The target was a GIY-YIG domain-containing protein. Its binding site was a largely polar, arginine-rich surface made of strand, helix and loop residues, extending onto the C-terminal tail. The binder was a helical minibinder of 76 residues.

Target sequence: MPERLSDDLLAGFTSPVPYTVEAVAEAPRAPGVHVVLDGGTVIYVGRTGNLRSRLRQHLTGNRESSVLHEQVGQILDKQGPVASPHDIADWLGRREIRWQETDNPEGTKEALVLALKPRFNRQVPHPRR

Starting binder sequence: HSPRDDRRYRLALEAIYLHQRHESLLQDMNDAKFKMDDLAAEGKDPAGYNEYARKYDRLSAEDARVKAQIKEVEAQ

The two are predicted to dock like this:
Amino acid sequence: MPERLSDDLLAGFTSPVPYTVEAVAEAPRAPGVHVVLDGGTVIYVGRTGNLRSRLRQHLTGNRESSVLHEQVGQILDKQGPVASPHDIADWLGRREIRWQETDNPEGTKEALVLALKPRFNRQVPHPRR
Amino acid sequence: HSPRDDRRYRLALEAIYLHQRHESLLQDMNDAKFKMDDLAAEGKDPAGYNEYARKYDRLSAEDARVKAQIKEVEAQ
Repeated sequence: MPERLSDDLLAGFTSPVPYTVEAVAEAPRAPGVHVVLDGGTVIYVGRTGNLRSRLRQHLTGNRESSVLHEQVGQILDKQGPVASPHDIADWLGRREIRWQETDNPEGTKEALVLALKPRFNRQVPHPRR
Repeated sequence: HSPRDDRRYRLALEAIYLHQRHESLLQDMNDAKFKMDDLAAEGKDPAGYNEYARKYDRLSAEDARVKAQIKEVEAQ
């Protein structure tokens, strides 16, 4: 995706910050949408009723509670031993996050996923389109 | 339209639907758990806590069925 399109779509989002406990503590306990970035590219869009709780949850690396964690885990599993929750959390901790508080988290997420087609939100079962 | 191509197309669409359903269920389960955690921390609304706990359990049972359906479809 072009950087200009992503910048326009994320204009209402916070500035990118590292995905750390300290940064997550700044997120509101309110409904919203968050994005995970790898090198400036949006790789995941999530919706939640509580931004702080959801962003903190991602730092646990639990694969049963998150499609993102499962997909990251599958990538890491190919590189060595089966990835632990700590391995997944470390991988995510090297990424950036941005968030936007909204009363319409589901609709906001759906619009962003359609426009950006993030790696970990792909909705087409065939890899080549 | 061969019958084999039509079946593959229908299975692909079903897989998309089921994976979207699974992600949505996980999000709703997480939100219910966040509500339970908030209510437990306050300690003032045990009926509310139990209501979200039951919602979580219903969503978890539905998610288990969806995961089983995904395995069945992807084994085709």

The binder's first helix lay across the site, running from target Q123 to H126 in the tail, past V67 and K109, then over R47, R54 and Q57 to R29. All structures and outcomes described here were computed, and none was measured in a binding experiment. Each step altered the template, meaning the best design up to that point.

Step 1 applied Q20->M + L26->T to the starting design. Binder Q20 had only grazed target Q123, while L26 had rested on the target loop at S65 and S66. Predicted binding was greatly reduced. The variant could not be placed reliably, so its contacts were unknown. Threonine may have been too short to cover the loop, but the effects of the two substitutions could not be separated.

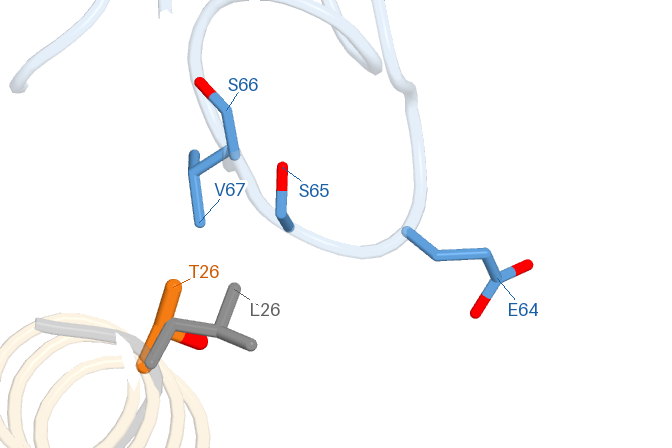
L26->T overlaid on the template's pose, with the old side chain in gray, the new one in orange and target E64, S65, S66 and V67 in blue. Here and below, any dashes link polar atoms that lie close in one sampled model; the description keeps to bonds found in a majority of the models.

Step 2 combined N30->S + D31->L. Binder N30 had hydrogen-bonded to target Q57 and the S65 backbone, and D31 to target T48 and the G49 backbone. The pair was predicted to be harmful. The binder shifted, with S30 bonding to the target G49 backbone and L31 lying against target P31, G49 and P105, and binder E23 lost its salt bridge to target K109. The original polar pair probably helped hold the helix in register.

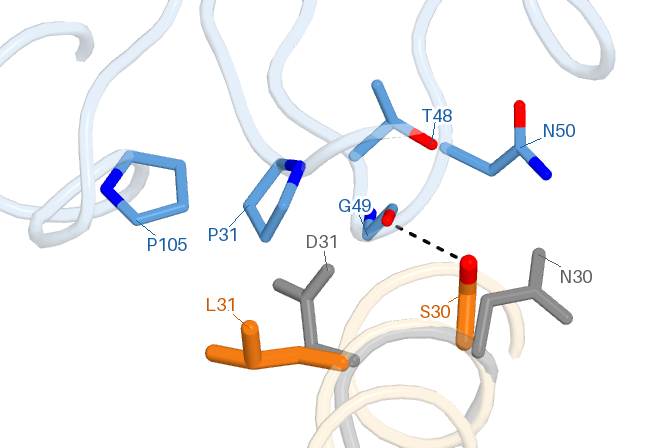
N30->S + D31->L near target P31, T48, G49 and P105, with the old binder overlaid on the new pose.

In step 3, E23->W replaced the glutamate that lay against target V67 and paired with target K109. Computed binding went down sharply, and no dependable pose emerged. Tryptophan cannot balance a lysine's charge, and its large ring may also have been hard to fit in the middle of the interface.

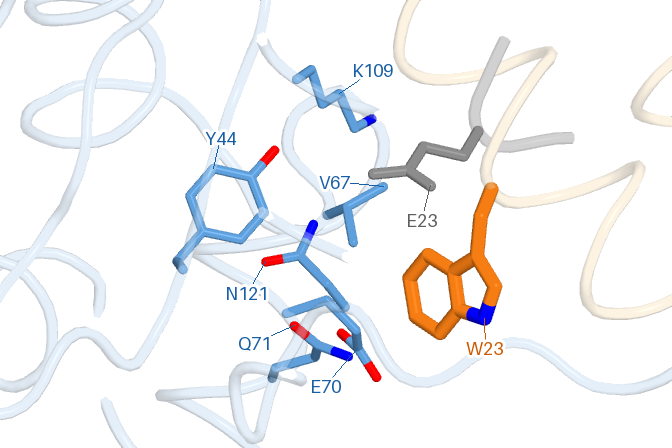
E23->W with target Y44, V67 and K109.

Step 4, Q27->M, changed a glutamine that leaned on target R47. This was predicted to be very harmful, and the binder's position became uncertain. Methionine has a similar reach but lacks the amide, which suggests that this polar patch was a poor place for a long nonpolar side chain.

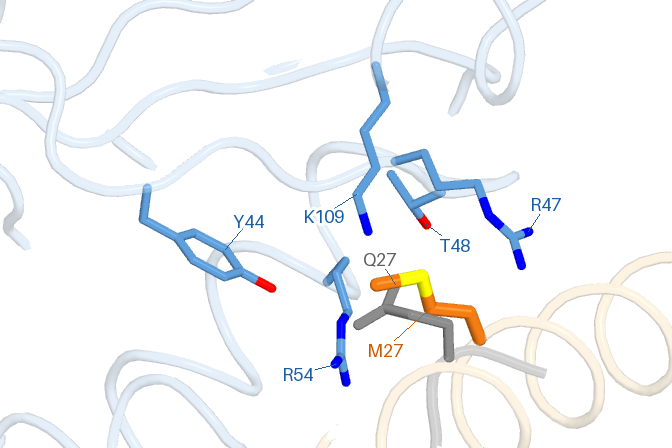
Q27->M among target R47, T48 and R54.

Step 5 paired I16->T + L26->Y. Binder I16 had covered target Q123, V124 and P125, and L26 had met target S65 and S66. The variant was far inferior by the score and had no trustworthy placement. Less nonpolar surface against the tail, too much bulk against the loop, or both could have been responsible.

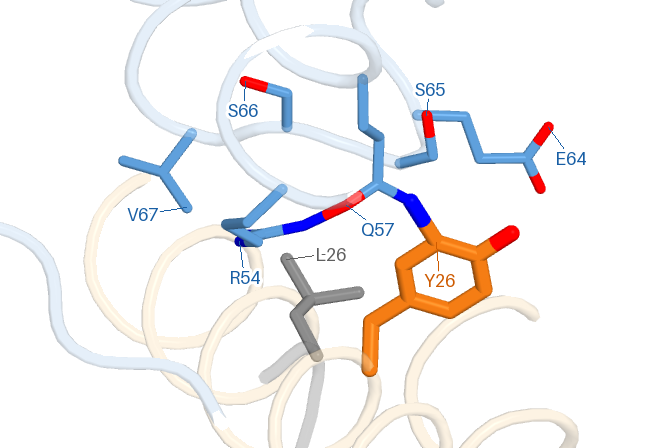
L26->Y beside target E64, S65, S66 and V67.

With D38->R, step 6 reversed the charge of an aspartate that formed a salt bridge with target R29. The change was predicted to diminish binding severely. No clear binding mode remained, plausibly because an attraction at this end of the helix had become a repulsion between two arginines.

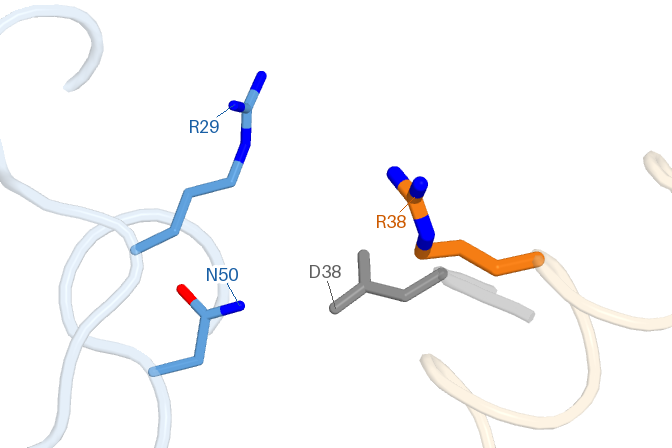
D38->R with target R29 and N50.

Step 7 tried E23->F at the glutamate that contacted target V67 and K109. Predicted binding was much reduced, and the complex could not be modelled with confidence. Although phenylalanine can pack against valine, it offers nothing to replace a salt bridge, so the lost carboxylate was the likely cause, as with tryptophan.

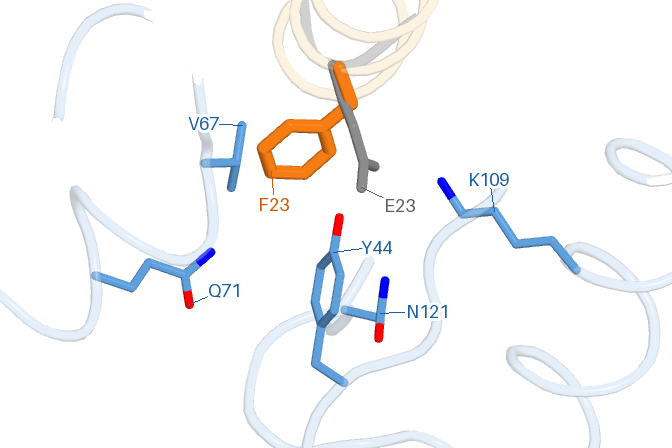
E23->F overlaid on the template's pose, near target Y44, V67 and K109.

Step 8 made N30->K, replacing the asparagine bonded to target Q57 and the S65 backbone. Computed binding went down steeply, leaving no reliable pose to inspect. A long, positively charged side chain was probably unwelcome so close to target R54.

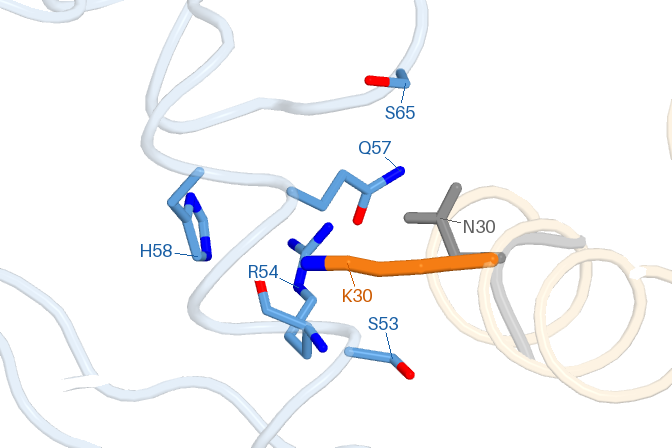
N30->K overlaid on the template's pose, near target S53, R54, Q57 and S65.

In step 9, Q27->T shortened the side chain resting on target R47. Predicted binding improved, and this variant became the template. T27 kept the contact with R47, while binder L13 reached target V124 and binder L26 left target S66. A compact polar residue may have let the helix sit more comfortably, although the contacts at position 27 did not themselves explain the gain.

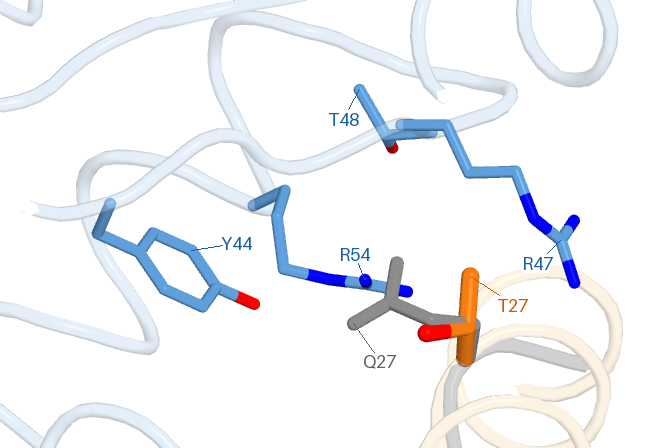
Q27->T with target Y44, R47, T48 and R54.

Step 10 introduced S24->V at a serine that hydrogen-bonded to target R47. The result was inferior to the template by the score. Valine made only glancing contact with the arginine, and binder Y17 took over from L13 against target V124. Loss of the hydroxyl and its hydrogen bond was the simplest explanation.

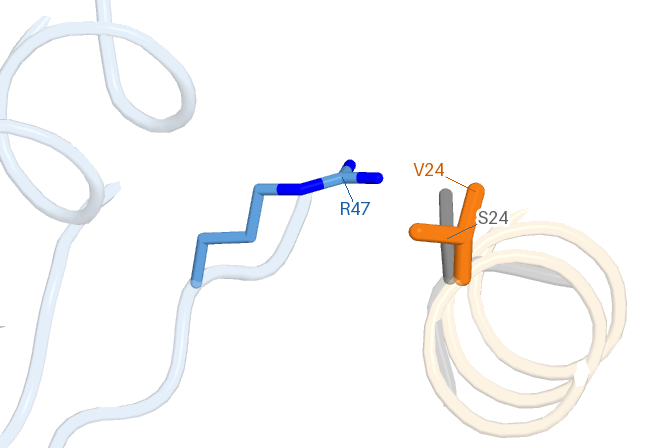
S24->V beside target R47.

Step 11 joined E23->L + N30->D. In the template, E23 engaged target V67 and K109 and also hydrogen-bonded to target Y44, while N30 bonded to target Q57 and the S65 backbone. Together the substitutions were predicted to be highly harmful. The binder adopted a different pose, with L23 against target V67, E70 and Q71, and D30 in a salt bridge with target R54. That new pairing apparently could not make up for the original polar network, though neither substitution was tested alone.

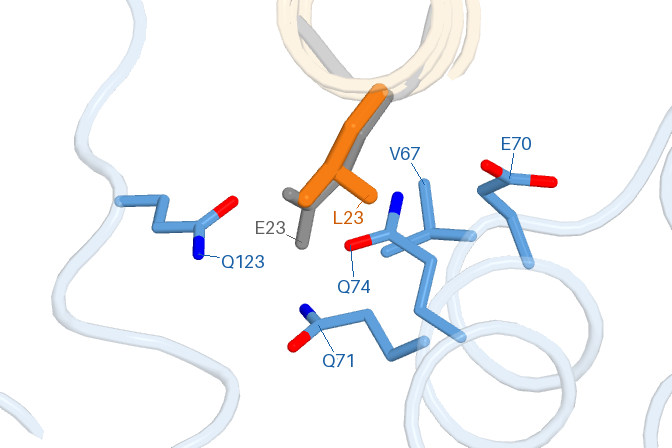
E23->L near target V67, E70 and Q71, with the old binder overlaid on the new pose.

Step 12, F34->V, removed an aromatic ring that spread over target N50, S53, R54 and Q57. It was predicted to boost binding and was carried forward with T27. V34 touched only target N50, but other contacts rearranged. Binder T27 gained a hydrogen bond to target R54, binder N30 traded its bonds to target Q57 and S65 for one to S53, and binder E23 settled against target Y44. Removing the ring probably gave these polar groups room to find better partners.

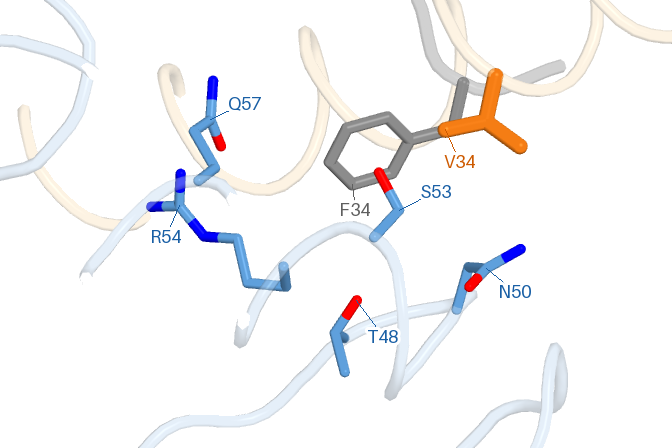
F34->V with target N50, S53, R54 and Q57.

Step 13 tested D31->L by itself, at the aspartate bonded to target T48 and the G49 backbone. Predicted binding was drastically reduced, and no convincing pose was found. Leucine can make neither hydrogen bond, so it would probably have covered polar target groups without satisfying them.

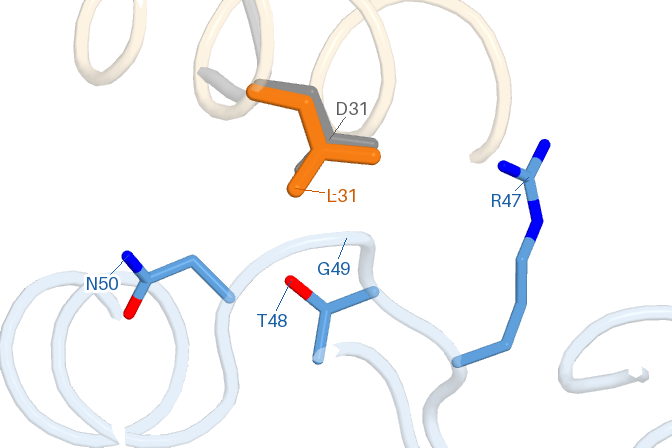
D31->L overlaid on the template's pose, near target R47, T48, G49 and N50.

Step 14 exchanged two histidines through H19->F + H22->Y. Binder H19 had lain against target R122, and H22 had just brushed target V67. Computed binding went down. F19 met target V124 and P125, and Y22 rested on target V67, but binder I16 lost contact with target R122 and Q123, and binder Q20 lost a hydrogen bond to the R122 backbone. The added nonpolar packing seemingly did not repay these losses, and each substitution's share was unresolved.

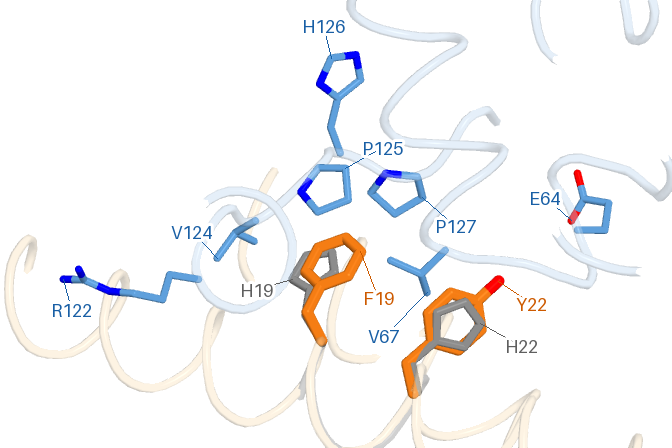
H19->F + H22->Y with target V67, R122, V124 and P125.

Step 15 made N30->H + Y56->F. Binder N30 had bonded to target S53 and touched R54 and Q57, whereas Y56, on the binder's second helix, had no lasting contact with the target. Predicted binding was essentially unchanged, and the template was retained. H30 lay against the same target residues and hydrogen-bonded to Q57, while F56 stayed out of the interface. Histidine, polar and usually uncharged, appeared to be a workable stand-in for asparagine.

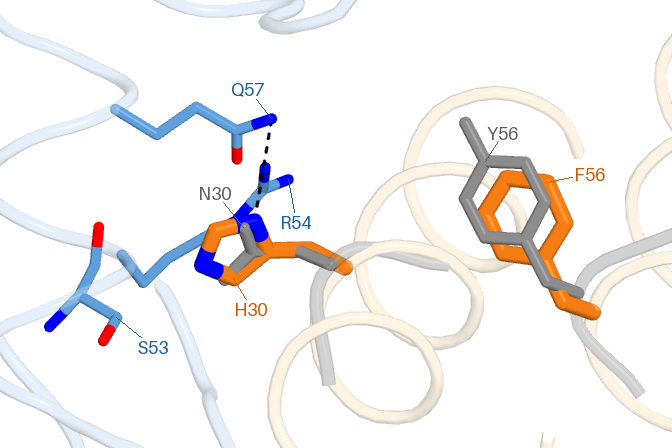
N30->H + Y56->F, shown with target S53, R54 and Q57.

In step 16, V34->I added a carbon to the side chain touching target N50. By the score, the variant was far inferior. I34 also reached target S53, and the contacts gained with valine disappeared: binder E23 against target Y44, and the hydrogen bonds from binder T27 and N30 to target R54 and S53. Like phenylalanine, isoleucine may have obstructed that arrangement by leaning on S53, although bulk alone did not explain so large a drop.

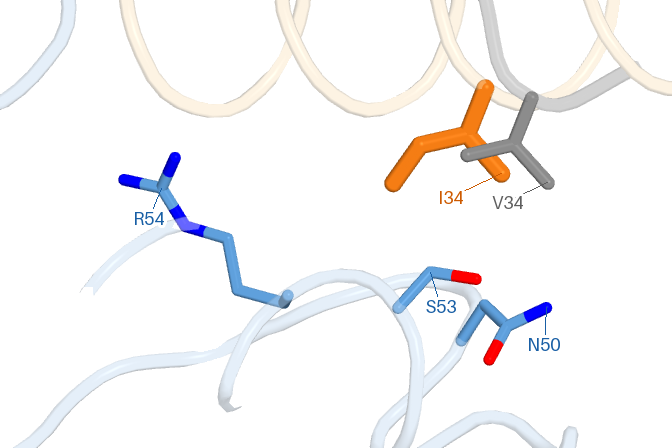
V34->I with target N50, S53 and R54.

Step 17 tried N30->T at the asparagine that bonded to target S53 and lay along R54 and Q57. This was predicted to diminish binding. Threonine hydrogen-bonded to target R54 and Q57 but no longer to S53. Its short, branched shape may have fitted less well than the flat groups of asparagine and histidine, both of which reached S53.

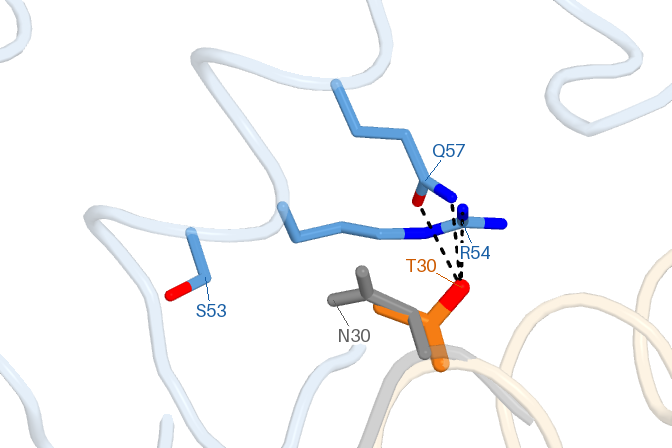
N30->T among target S53, R54 and Q57.

Step 18 combined I16->Y + Y17->R. Binder I16 had sat on target R122, Q123 and V124, while Y17 had only skimmed V124. The pair was predicted to be helpful, and both substitutions entered the template. Y16 extended its cover to target P125, and R17 made no steady contact. Binder D5 gained a salt bridge with target R128 and binder Y9 met target H126 and P127, although binder Q20 and V34 lost their links to target R122 and N50. Broader engagement of the tail probably explained the gain, but neither substitution could be credited alone.

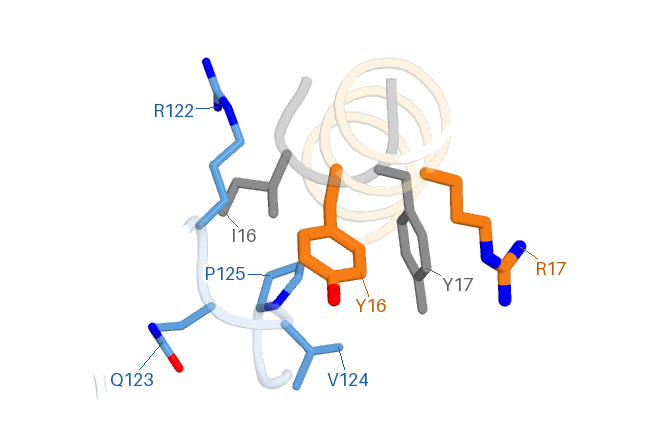
I16->Y + Y17->R with target R122, Q123, V124 and P125.

Step 19, L26->W, enlarged the residue lying against target S65. Computed binding went down markedly. Tryptophan touched target E64, S65 and V67, but binder N30 lost its hydrogen bond to target S53 and its contact with R54. The ring may have propped the helix away from the neighbouring polar patch.

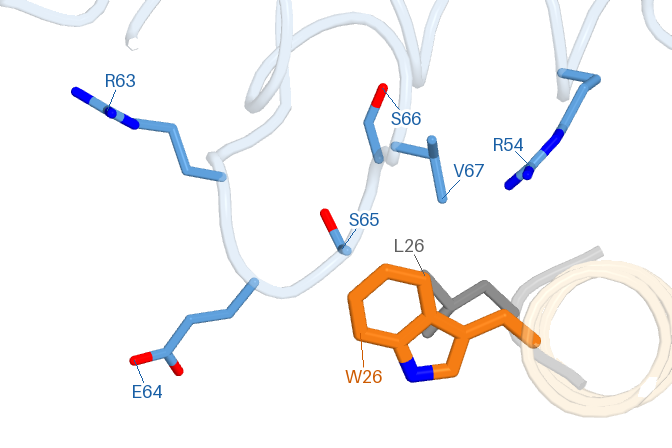
L26->W with target R54, E64, S65 and V67.

The best design overall was the variant from step 18, carrying I16->Y + Y17->R + Q27->T + F34->V. It was far superior to the starting design by the score, and its interface was predicted with confidence.

Final binder sequence: HSPRDDRRYRLALEAYRLHQRHESLLTDMNDAKVKMDDLAAEGKDPAGYNEYARKYDRLSAEDARVKAQIKEVEAQ

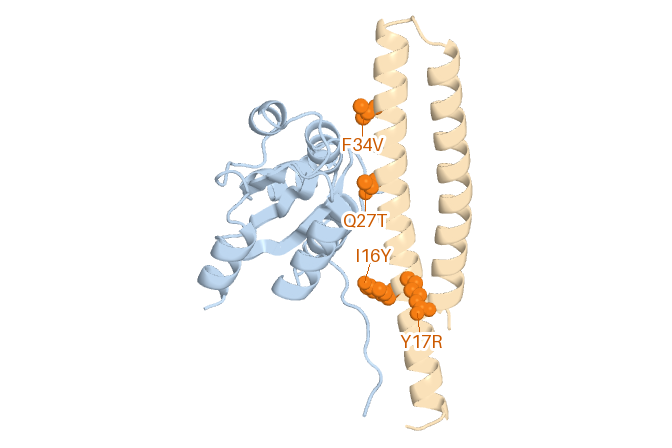
The whole final complex, with the target in pale blue, the binder in pale orange and the side chains that differ from the start as orange spheres.

The predictions favored a long helix that presented acidic and small polar side chains to this basic surface. Carboxylates were preferred at binder E23 for target Y44 and K109, at D31 for target T48 and G49, and at D38 for target R29. Binder D28 also paired with target R47 but was never varied. Between these anchors, the model preferred hydroxyl groups at binder positions 24 and 27, asparagine or possibly histidine at 30, leucine at 26 and a compact valine at 34. Along the target's tail it favored broad packing, with binder Y16 (introduced together with R17) flanked by Y9, A12, L13 and H19, and with binder D5 pairing with target R128.

The changes to avoid, by these predictions, were nonpolar replacements at binder positions 23, 24, 27 and 31, positive charge at 30 or 38, and extra bulk at 26 or 34. At those last two positions, a side chain that touched more of the target could still lower predicted binding, apparently by disturbing its neighbours' hydrogen bonds.